# A nanobody against a DUF4279 domain-containing protein

The surface covered by this nanobody centred on a helix of the target, a DUF4279 domain-containing protein from Gammaproteobacteria. The helix presented glutamates beside a hydrophobic patch, with a second helix on one flank and strands on the other. All structures and outcomes here were computed, with each substitution's effect deduced from a predicted complex rather than measured.

Target: MNQSDNSVFTIYREGYFDFEEISQTLKMVPDKATVATDKAKNTCWKLLSSNKDCHLEEQLEYWIVLLLPKSNELRELKENGWIIELDCLVQSDEGSAVVNLEPKLLQELSKLHVALTIRMWA

Starting nanobody: QVQLVESGGGLVQAGGSLRLSCVVSGSYDGVLRMGWYRQAPGKQRELVAAIRFTGRTNYVDSVKGRFTISKDNAKKTVYLQMNSLKPEDTADYFCNLVKATYPPESVWGQGTQVTVSS

Computed backbone of the complex, before any changes:
Amino acid sequence: MNQSDNSVFTIYREGYFDFEEISQTLKMVPDKATVATDKAKNTCWKLLSSNKDCHLEEQLEYWIVLLLPKSNELRELKENGWIIELDCLVQSDEGSAVVNLEPKLLQELSKLHVALTIRMWA
Amino acid sequence: QVQLVESGGGLVQAGGSLRLSCVVSGSYDGVLRMGWYRQAPGKQRELVAAIRFTGRTNYVDSVKGRFTISKDNAKKTVYLQMNSLKPEDTADYFCNLVKATYPPESVWGQGTQVTVSS
């Protein structure tokens, strides 16, 4: 595969906050969690993609199926000031990359009400 | 608790057809994808066909145009229609279900043998 796709489910906010409230609300353990410092202003809570060998659209399907049952909890976190996103990286050796977001996938993704950020690196 | 029961395997002459079925018992919620894998003696288990929650399918190249995966959500069943069978298709065929937990969880059936005679 000449294209490398990665996605990270990220919850963050600027300032010194207790990321354990996220863990308790979602009943999940993060892969990475950090509290803000003088040099890194955000407190972050992250789940890493468990299937980086797949194209982004399949990784997004996983996030959708995992996260839709937690829609109320995600809304509660946003109301408390947390920013929630799917942070995606698409890399290609060949000067171009393809992300195929079919209508069914877009329909289901929109139900999450979280930001989709795609960074492209070529 | 989720269990998978395969059926439809057997002995068939080359050029023939079989239809495999995999019935899911227990929860059908949170299913990311279902698929069929196969394993011939002395070989590693390989993906044959998969169907994702969006309905999108994919196949290993050696079966494209001959095998078709489909599902019936009301019956909690996934099918593999195998046409134009070849001796090289001889293997144990296993149903797989992946649930979108964190990390994802795989559930496997016990397998059904397909033997294609020349």
């Amino acid at each position: 595969m000449n294209q490398s796709d990665n996605s990270v489910f990220t919850i963050y906010r600027e300032g010194y906050f207790d990321f354990e409230e996220i863990s308790q609300t979602l009943k999940m353990v993060p892969d990475k969690a950090t509290v803000a410092t003088d040099k890194a202003k955000n407190t972050c809570w992250k789940l890493l993609s468990s299937n980086k060998d797949c194209h982004l659209e399949e990784q997004l399907e996983y996030w959708i199926v995992l996260l839709l049952p937690k829609s109320n909890e995600l809304r509660e976190l946003k109301e408390n000031g947390w920013i929630i996103e799917l942070d995606c990286l698409v890399q290609s050796d060949e000067g171009s990359a393809v992300v195929n977001l079919e209508p069914k996938l877009l329909q289901e993704l929109s139900k999450l009400h979280v930001a989709l950020t795609i960074r492209m690196w070529a | 608790q989720v269990q998978l029961v395969e059926s439809g395997g057997g002995l068939v002459q080359a050029g023939g057809s079989l239809r495999l079925s995999c019935v899911v018992s227990g929860s059908y919620d949170g299913v990311l994808r279902m698929g069929w894998y196969r394993q011939a003696p002395g070989k590693q288990r390989e993906l044959v066909a998969a169907i994702r929650f969006t309905g999108r399918t994919n196949y290993v190249d050696s079966v494209k145009g001959r095998f078709t995966i489909s599902k019936d959500n009301a019956k909690k069943t996934v099918y593999l229609q195998m046409n134009s069978l070849k001796p090289e298709d001889t293997a144990d065929y296993f149903c797989n279900l992946v649930k979108a937990t964190y990390p994802p969880e795989s559930v496997w059936g016990q397998g059904t043998q397909v033997t294609v005679s020349s």

Numbering runs sequentially along each chain, without an antibody scheme. At the start, binder L32 in CDR1 rested on target E61, Y62 and V65. In CDR2, binder R52, F53 and T54 gathered around target E61, while binder R56 paired with target E102. In CDR3, binder A100 lay on the hydrophobic patch and binder Y102 reached the strands. Each design was made from the current lead, initially this starting sequence.

## The central helix and neighbouring strands

In design 1, the binder bearing L32I/R52K/F53H was predicted to stick to the target far less well than the current lead. Binder R52 had formed salt bridges with target E58 and E61, while binder L32 and F53 had both covered target V65. Histidine offered a more polar ring for that greasy surface, but no reliable complex emerged to show which substitution mattered.

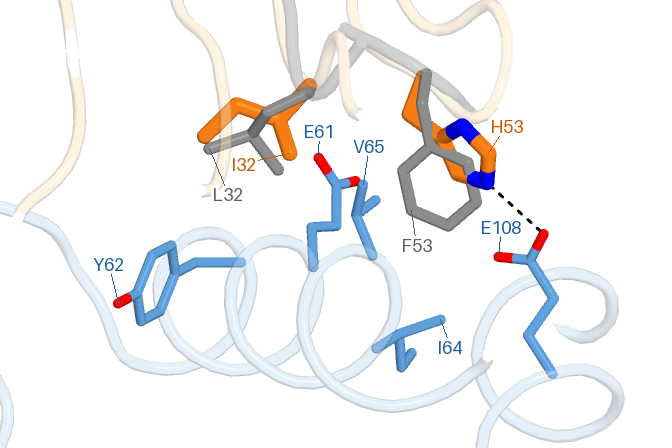
Binder F53H and L32I beside target E61, Y62, I64 and V65, with old side chains gray, new ones orange and target residues blue. Dashes in these pictures mark polar contacts in a single prediction; the text goes by what most predictions agree on, which may be fewer bonds.

In design 2, the G30N/L32H variant, the predicted hold on the target was about unchanged. Binder N30 only grazed target V65 and P69. Binder H32 kept leucine's packing against target E61 and Y62, left V65 and hydrogen-bonded to E58, perhaps a roughly even trade. The starting sequence remained the current lead.

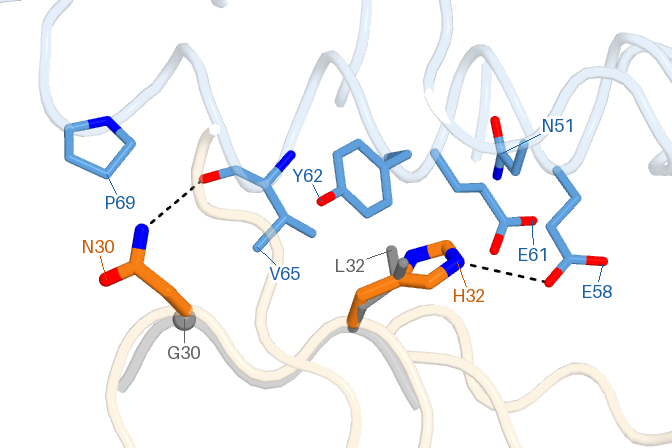
Binder L32H and G30N with target E58, E61, Y62, V65 and P69.

Design 3, R56K/A100V, yielded a binder expected to grip far less firmly than the current lead. Binder R56 had made a salt bridge to target E102, and binder A100 had fitted against target Y62, V65 and L66. A branched valine may have crowded that spot, although the variant could not be placed with confidence.

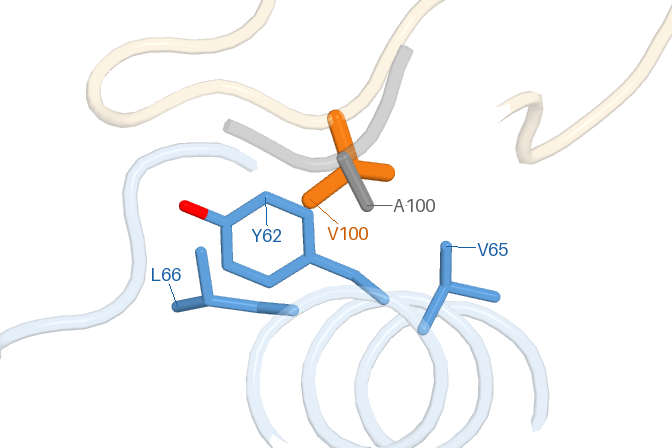
Binder A100V against target Y62, V65 and L66.

Versus the current lead, design 4, L32K/Y102F, was predicted to bind far worse. Binder Y102 had hydrogen-bonded to target D31 and the L48 backbone, and phenylalanine lacked its hydroxyl. Lysine brought charge where binder L32 had touched target Y62 and V65. Either could have hurt, and the binding geometry was left uncertain.

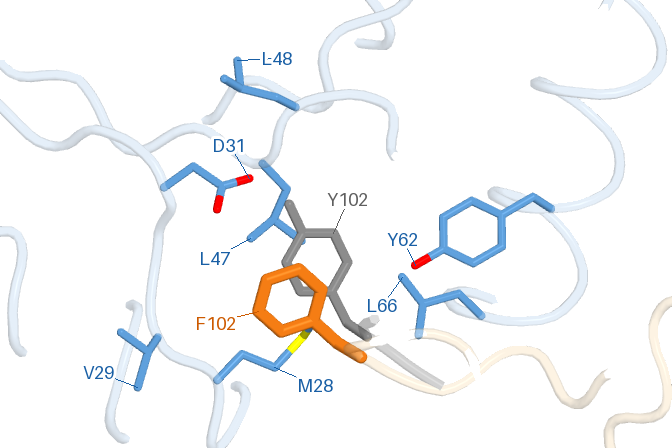
Binder Y102F, laid onto the earlier design's pose, near target D31, L47, L48 and Y62.

The binder bearing T101I/Y102R, design 5, was predicted to stick better than the current lead. Binder I101 kept threonine's backbone hydrogen bond to target Y62. Binder R102 retained tyrosine's contacts with target L47, L66 and the L48 backbone, but now formed a salt bridge with D31 and a hydrogen bond with Y62. Arginine plausibly suited this site by laying its carbon chain along the leucines and presenting its charge to the aspartate. Both substitutions were carried forward.

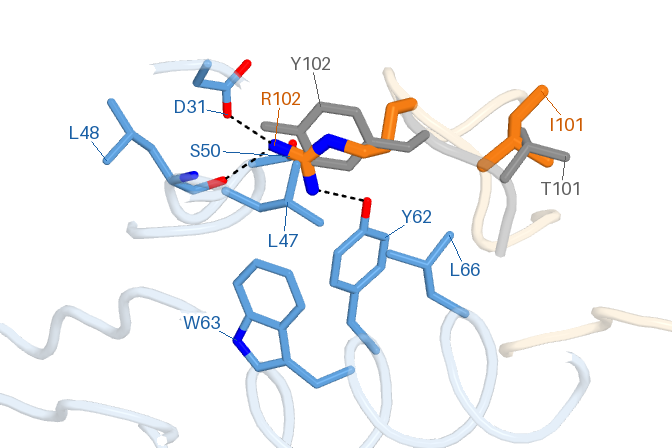
Binder Y102R and T101I among target D31, L47, L48, Y62 and L66.

With V31I/A100Y, design 6, the modelled hold was much weaker. Binder V31 had merely brushed target V65, whereas binder A100 had sat directly on target Y62 and V65. No dependable pose was found, but together with design 3 the result suggested little room at binder position 100.

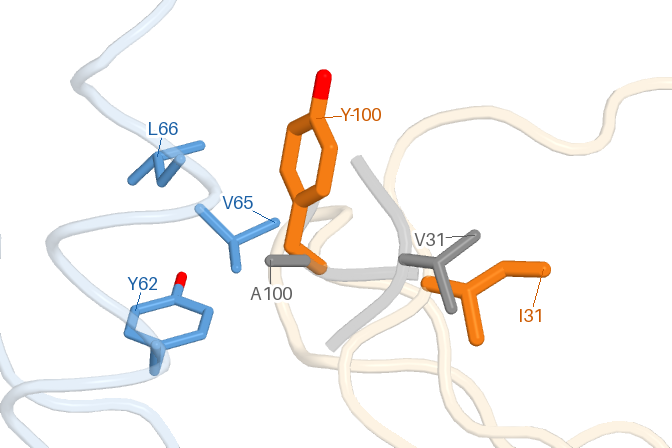
Binder A100Y and V31I beside target Y62, V65 and L66.

## The glutamates facing CDR2

Design 7, G30N/R52L/E105Y, gave a binder predicted to grip more firmly than the current lead. Binder L52 gave up arginine's salt bridges and simply packed against target E58 and E61. Meanwhile, binder R33 gained a salt bridge to target E58, and the backbones of binder F53 and T54 hydrogen-bonded to target E61. The smaller leucine may have let the loop settle around that glutamate. Binder N30 stayed peripheral, and binder position 105 made no lasting contact before or after. All three substitutions were kept.

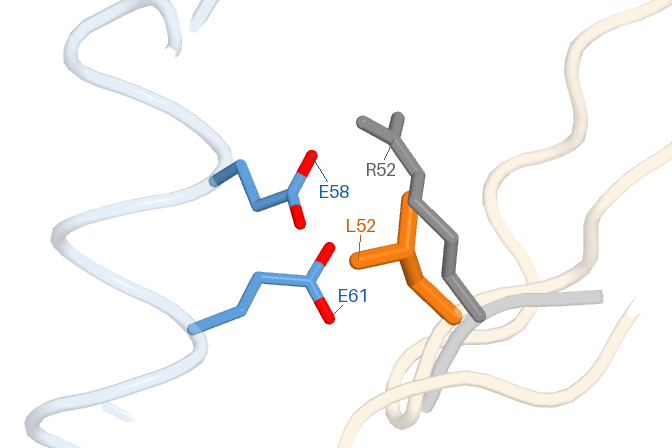
Binder R52L facing target E58 and E61.

Compared with the current lead, design 8, L52Y/T54K, was computed to bind far worse. Binder T54 had bonded to target E61 through both side chain and backbone while lying against target K104 and L105. Lysine there might have met crowding and charge repulsion, and tyrosine added bulk at binder position 52. Without a trustworthy pose, these remained inferences.

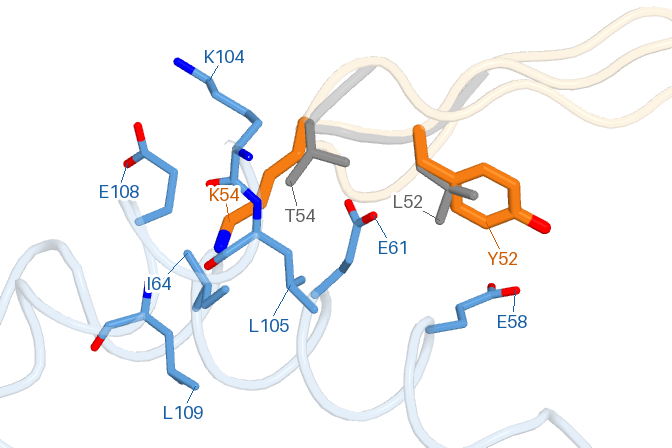
Binder T54K and L52Y, laid onto the earlier design's pose, near target E58, E61, K104 and L105.

Design 9, bearing N58K/P104S, was expected to stick better than the current lead. Binder N58 had made no steady contact, but its replacement lysine reached target E58 in a salt bridge. Binder S104 lost proline's packing against target S50, and binder I101 lost its backbone bond to target Y62. The added charge pair may have outweighed these losses. Both substitutions joined the current lead.

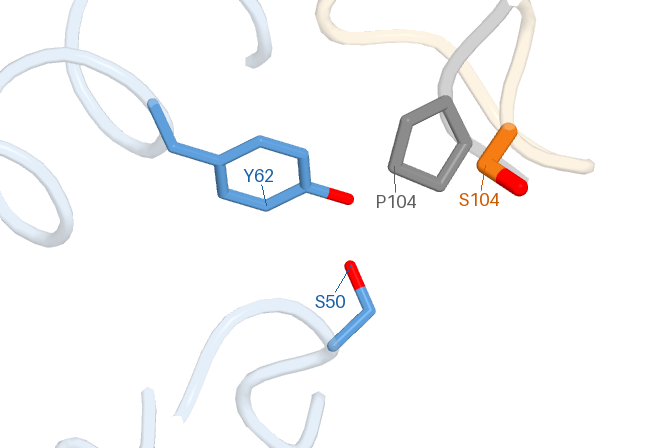
Binder P104S near target S50 and Y62.

## The flanks of the site

In design 10, R56K/R102Y, the predicted hold was far weaker. Binder K56 lost arginine's salt bridge to target E102 and only skimmed the surface. Binder Y102 still touched target L47 and L66, but offered target D31 a hydrogen bond in place of a salt bridge. Losing charge pairs on both flanks was a likely cause.

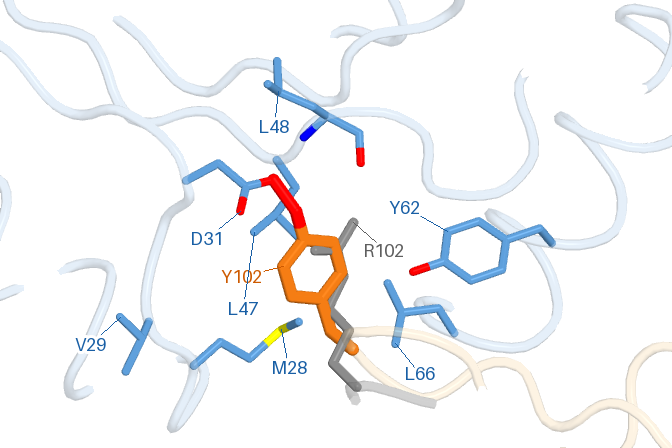
Binder R102Y with target D31, L47, L48 and L66.

T54H/R56N, design 11, produced a binder modelled to grip much less firmly than the current lead. Both new residues hydrogen-bonded to target E61, but threonine's backbone bond to it and arginine's salt bridge to target E102 were gone. Binder H54 now lay against target I64 and E108, which binder F53 no longer covered, suggesting that the histidine had displaced its neighbour.

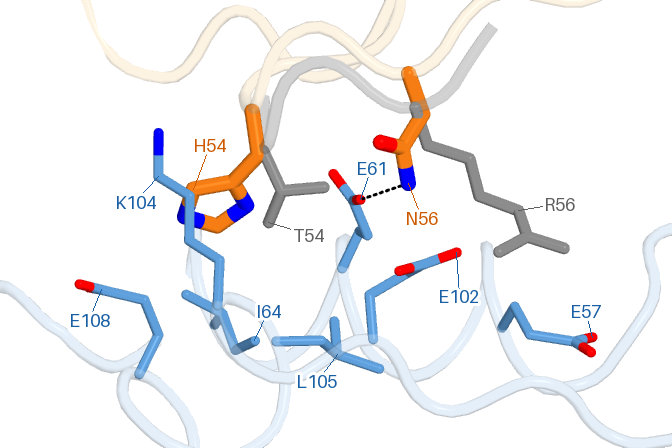
Binder T54H and R56N with target E61, I64, E102, K104 and E108.

## The helix beneath CDR1 and CDR2

Against the current lead, design 12, N30V/L52R, was predicted to bind far worse. Binder V30 stayed as marginal as asparagine had been. Binder R52 regained salt bridges to target E58 and E61, yet the salt bridge from binder R33 and the backbone bonds from binder F53 and T54 disappeared. This mirrored design 7 and suggested that arginine here cost its neighbours more than it contributed.

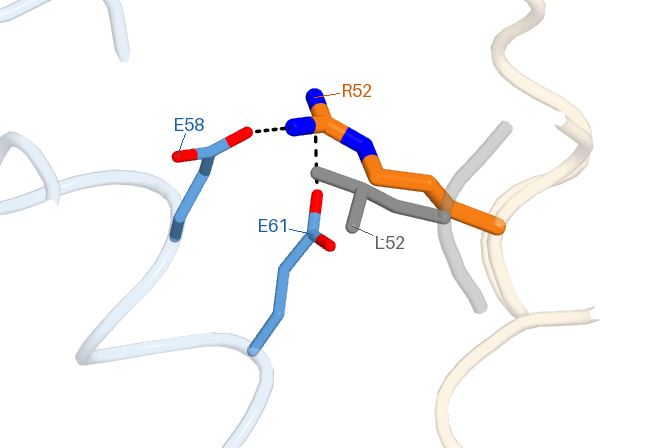
Binder L52R facing target E58 and E61.

The binder carrying N30T/L32P, design 13, was expected to stick less well than the current lead. Binder T30 only brushed target V65, while binder P32 kept leucine's contacts with target E61 and Y62 and added V65. Farther away, binder R102 lost its hydrogen bond to target Y62. The contacts at the substituted positions did not explain the decline.

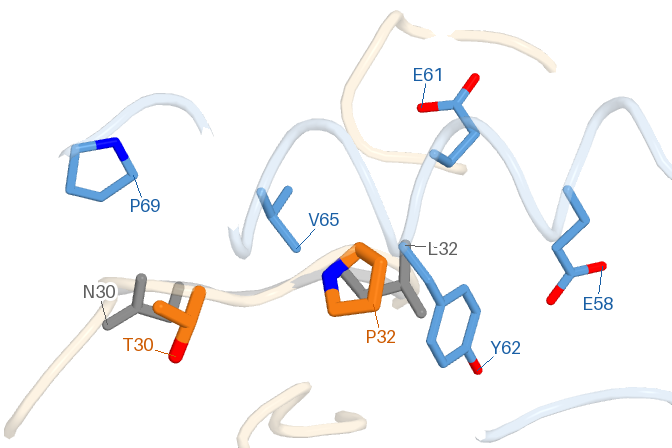
Binder L32P and N30T beside target E61, Y62, V65 and P69.

## Across the CDR2 and CDR3 contacts

In the L52R/R102Y variant, design 14, the computed hold was much weaker. Binder R52 again paired with target E58 and E61, and again the backbone bonds from binder F53 and T54 vanished. Binder Y102 packed broadly, including against target M28 and Y62, but lacked arginine's salt bridge to target D31 and its bond to the L48 backbone. Both reversions probably contributed.

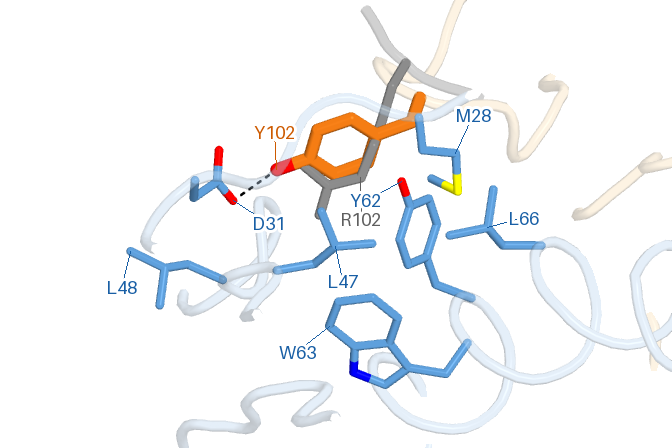
Binder R102Y among target M28, D31, L47, Y62 and L66.

Design 15, L52Y/I101G/R102L, yielded a binder predicted to grip about as firmly as the current lead, which was retained. Binder Y52 packed on target E58 and E61 as leucine had, and the backbone of binder G101 bonded to target Y62. Binder R56 replaced binder R33 and K58 as the partner of target E58. Binder L102 kept only the contact with target L66, so the salt bridge to target D31 was dispensable in this combination. Tolerance of tyrosine here also pointed toward T54K as the problem in design 8.

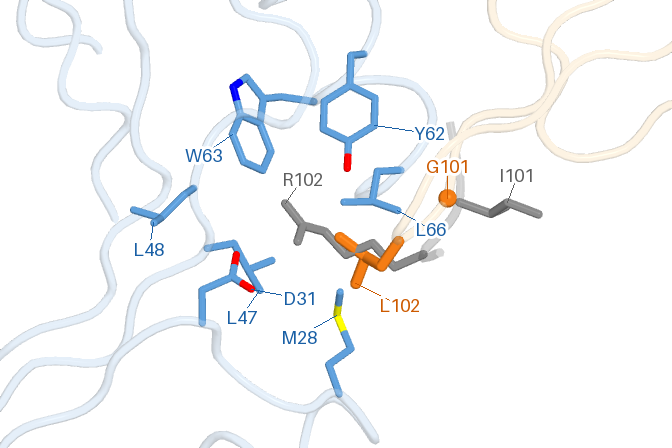
Binder R102L and I101G with target D31, L47, Y62 and L66.

Versus the current lead, design 16, T54Y/R102D, was modelled to bind far worse. Tyrosine put a large ring where threonine had fitted against target E61, K104 and L105, and aspartate put negative charge where arginine had paired with target D31. Crowding and repulsion were plausible, though no convincing complex was obtained.

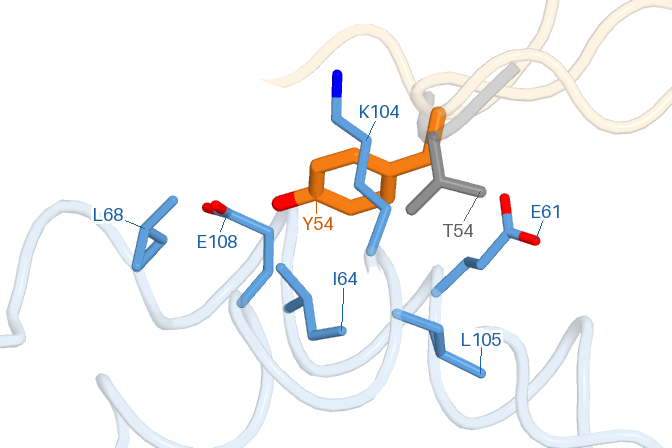
Binder T54Y near target E61, I64, K104 and L105.

Design 17, bearing L52S/R102Q/Y105E, was predicted to stick far less well than the current lead. Binder S52 exchanged leucine's packing for a hydrogen bond to target E61. Binder Q102 made only glancing contacts around target D31, and binder R56 lost its salt bridge to target E102. Binder E105, like the tyrosine, had no stable partner, but the more negative binder may have suited this acidic surface poorly.

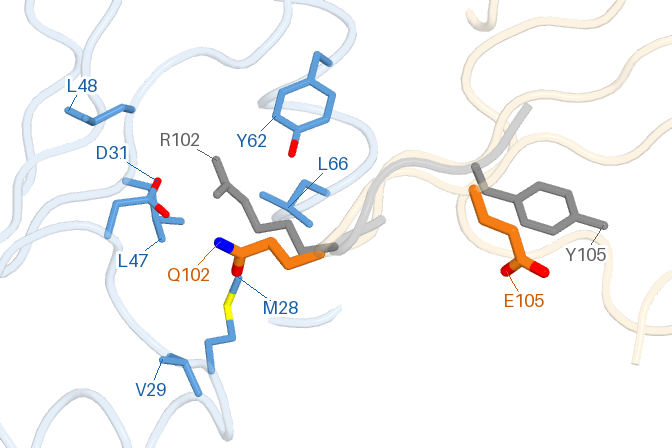
Binder R102Q and Y105E with target D31, L47, Y62 and L66.

With N30S/K58D/R102Y, design 18, the expected hold was far weaker. Binder S30 remained at the rim, binder D58 lost lysine's salt bridge to target E58, and binder Y102 made only a hydrogen bond to target D31. Removing positive charge opposite these carboxylates was again a reasonable explanation.

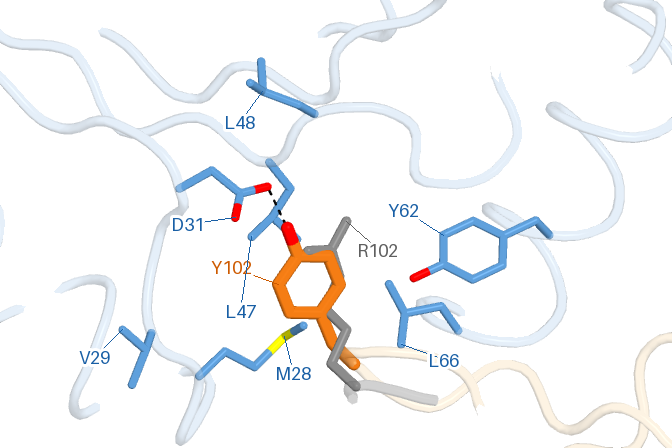
Binder R102Y near target D31, L47, L48 and Y62.

Design 19, L52R/A100D/R102Y, gave a binder predicted to grip far less firmly than the current lead. It repeated the reversions of design 14 and put a carboxylate where binder A100 had touched target Y62 and V65. Burying charge there would probably be costly, but the pose was too uncertain to confirm this.

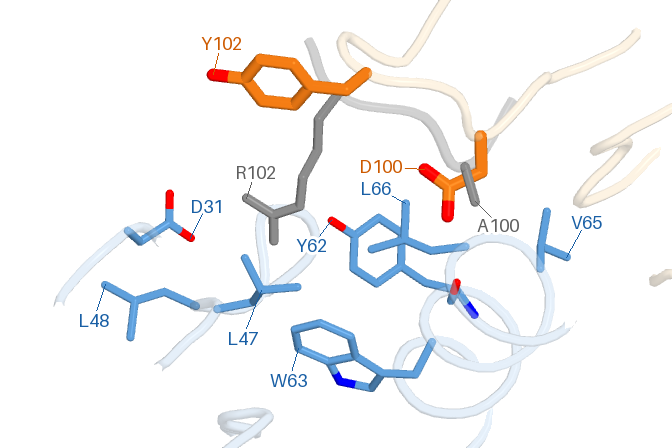
Binder R102Y and A100D with target D31, Y62, V65 and L66.

## The whole interface

The best design overall was design 9, predicted to bind far better than the start. It carried G30N/R52L/N58K/T101I/Y102R/P104S/E105Y.

Final nanobody: QVQLVESGGGLVQAGGSLRLSCVVSGSYDNVLRMGWYRQAPGKQRELVAAILFTGRTKYVDSVKGRFTISKDNAKKTVYLQMNSLKPEDTADYFCNLVKAIRPSYSVWGQGTQVTVSS

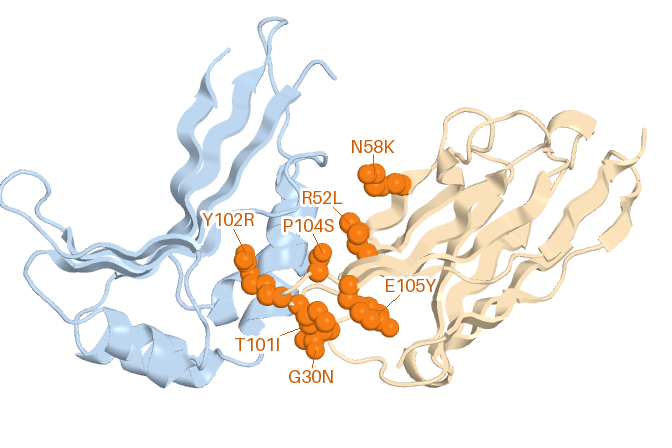
The final complex, with the target pale blue, the binder pale orange and side chains that differ from the start as orange spheres.

Because substitutions always came in groups, preferences at single positions remained inferences. The predictions favored a CDR2 loop seated closely around target E61. That meant an uncharged packing residue such as leucine at binder position 52, phenylalanine at 53 to cover target I64 and V65, and a small, hydrogen-bonding threonine at binder position 54. Binder L32 and a compact A100 covered target Y62.

Around this core, the predictions favored positive side chains: binder R33 and K58 for target E58, binder R56 for target E102, and binder R102 for target D31, although leucine could replace that last arginine in one combination. On the binder, they argued against bulk at 54, anything larger than alanine at 100, replacing R56, and aspartate at 58 or 102. They also disfavored arginine at 52, where attractive salt bridges repeatedly came with the absence of the loop's backbone hydrogen bonds.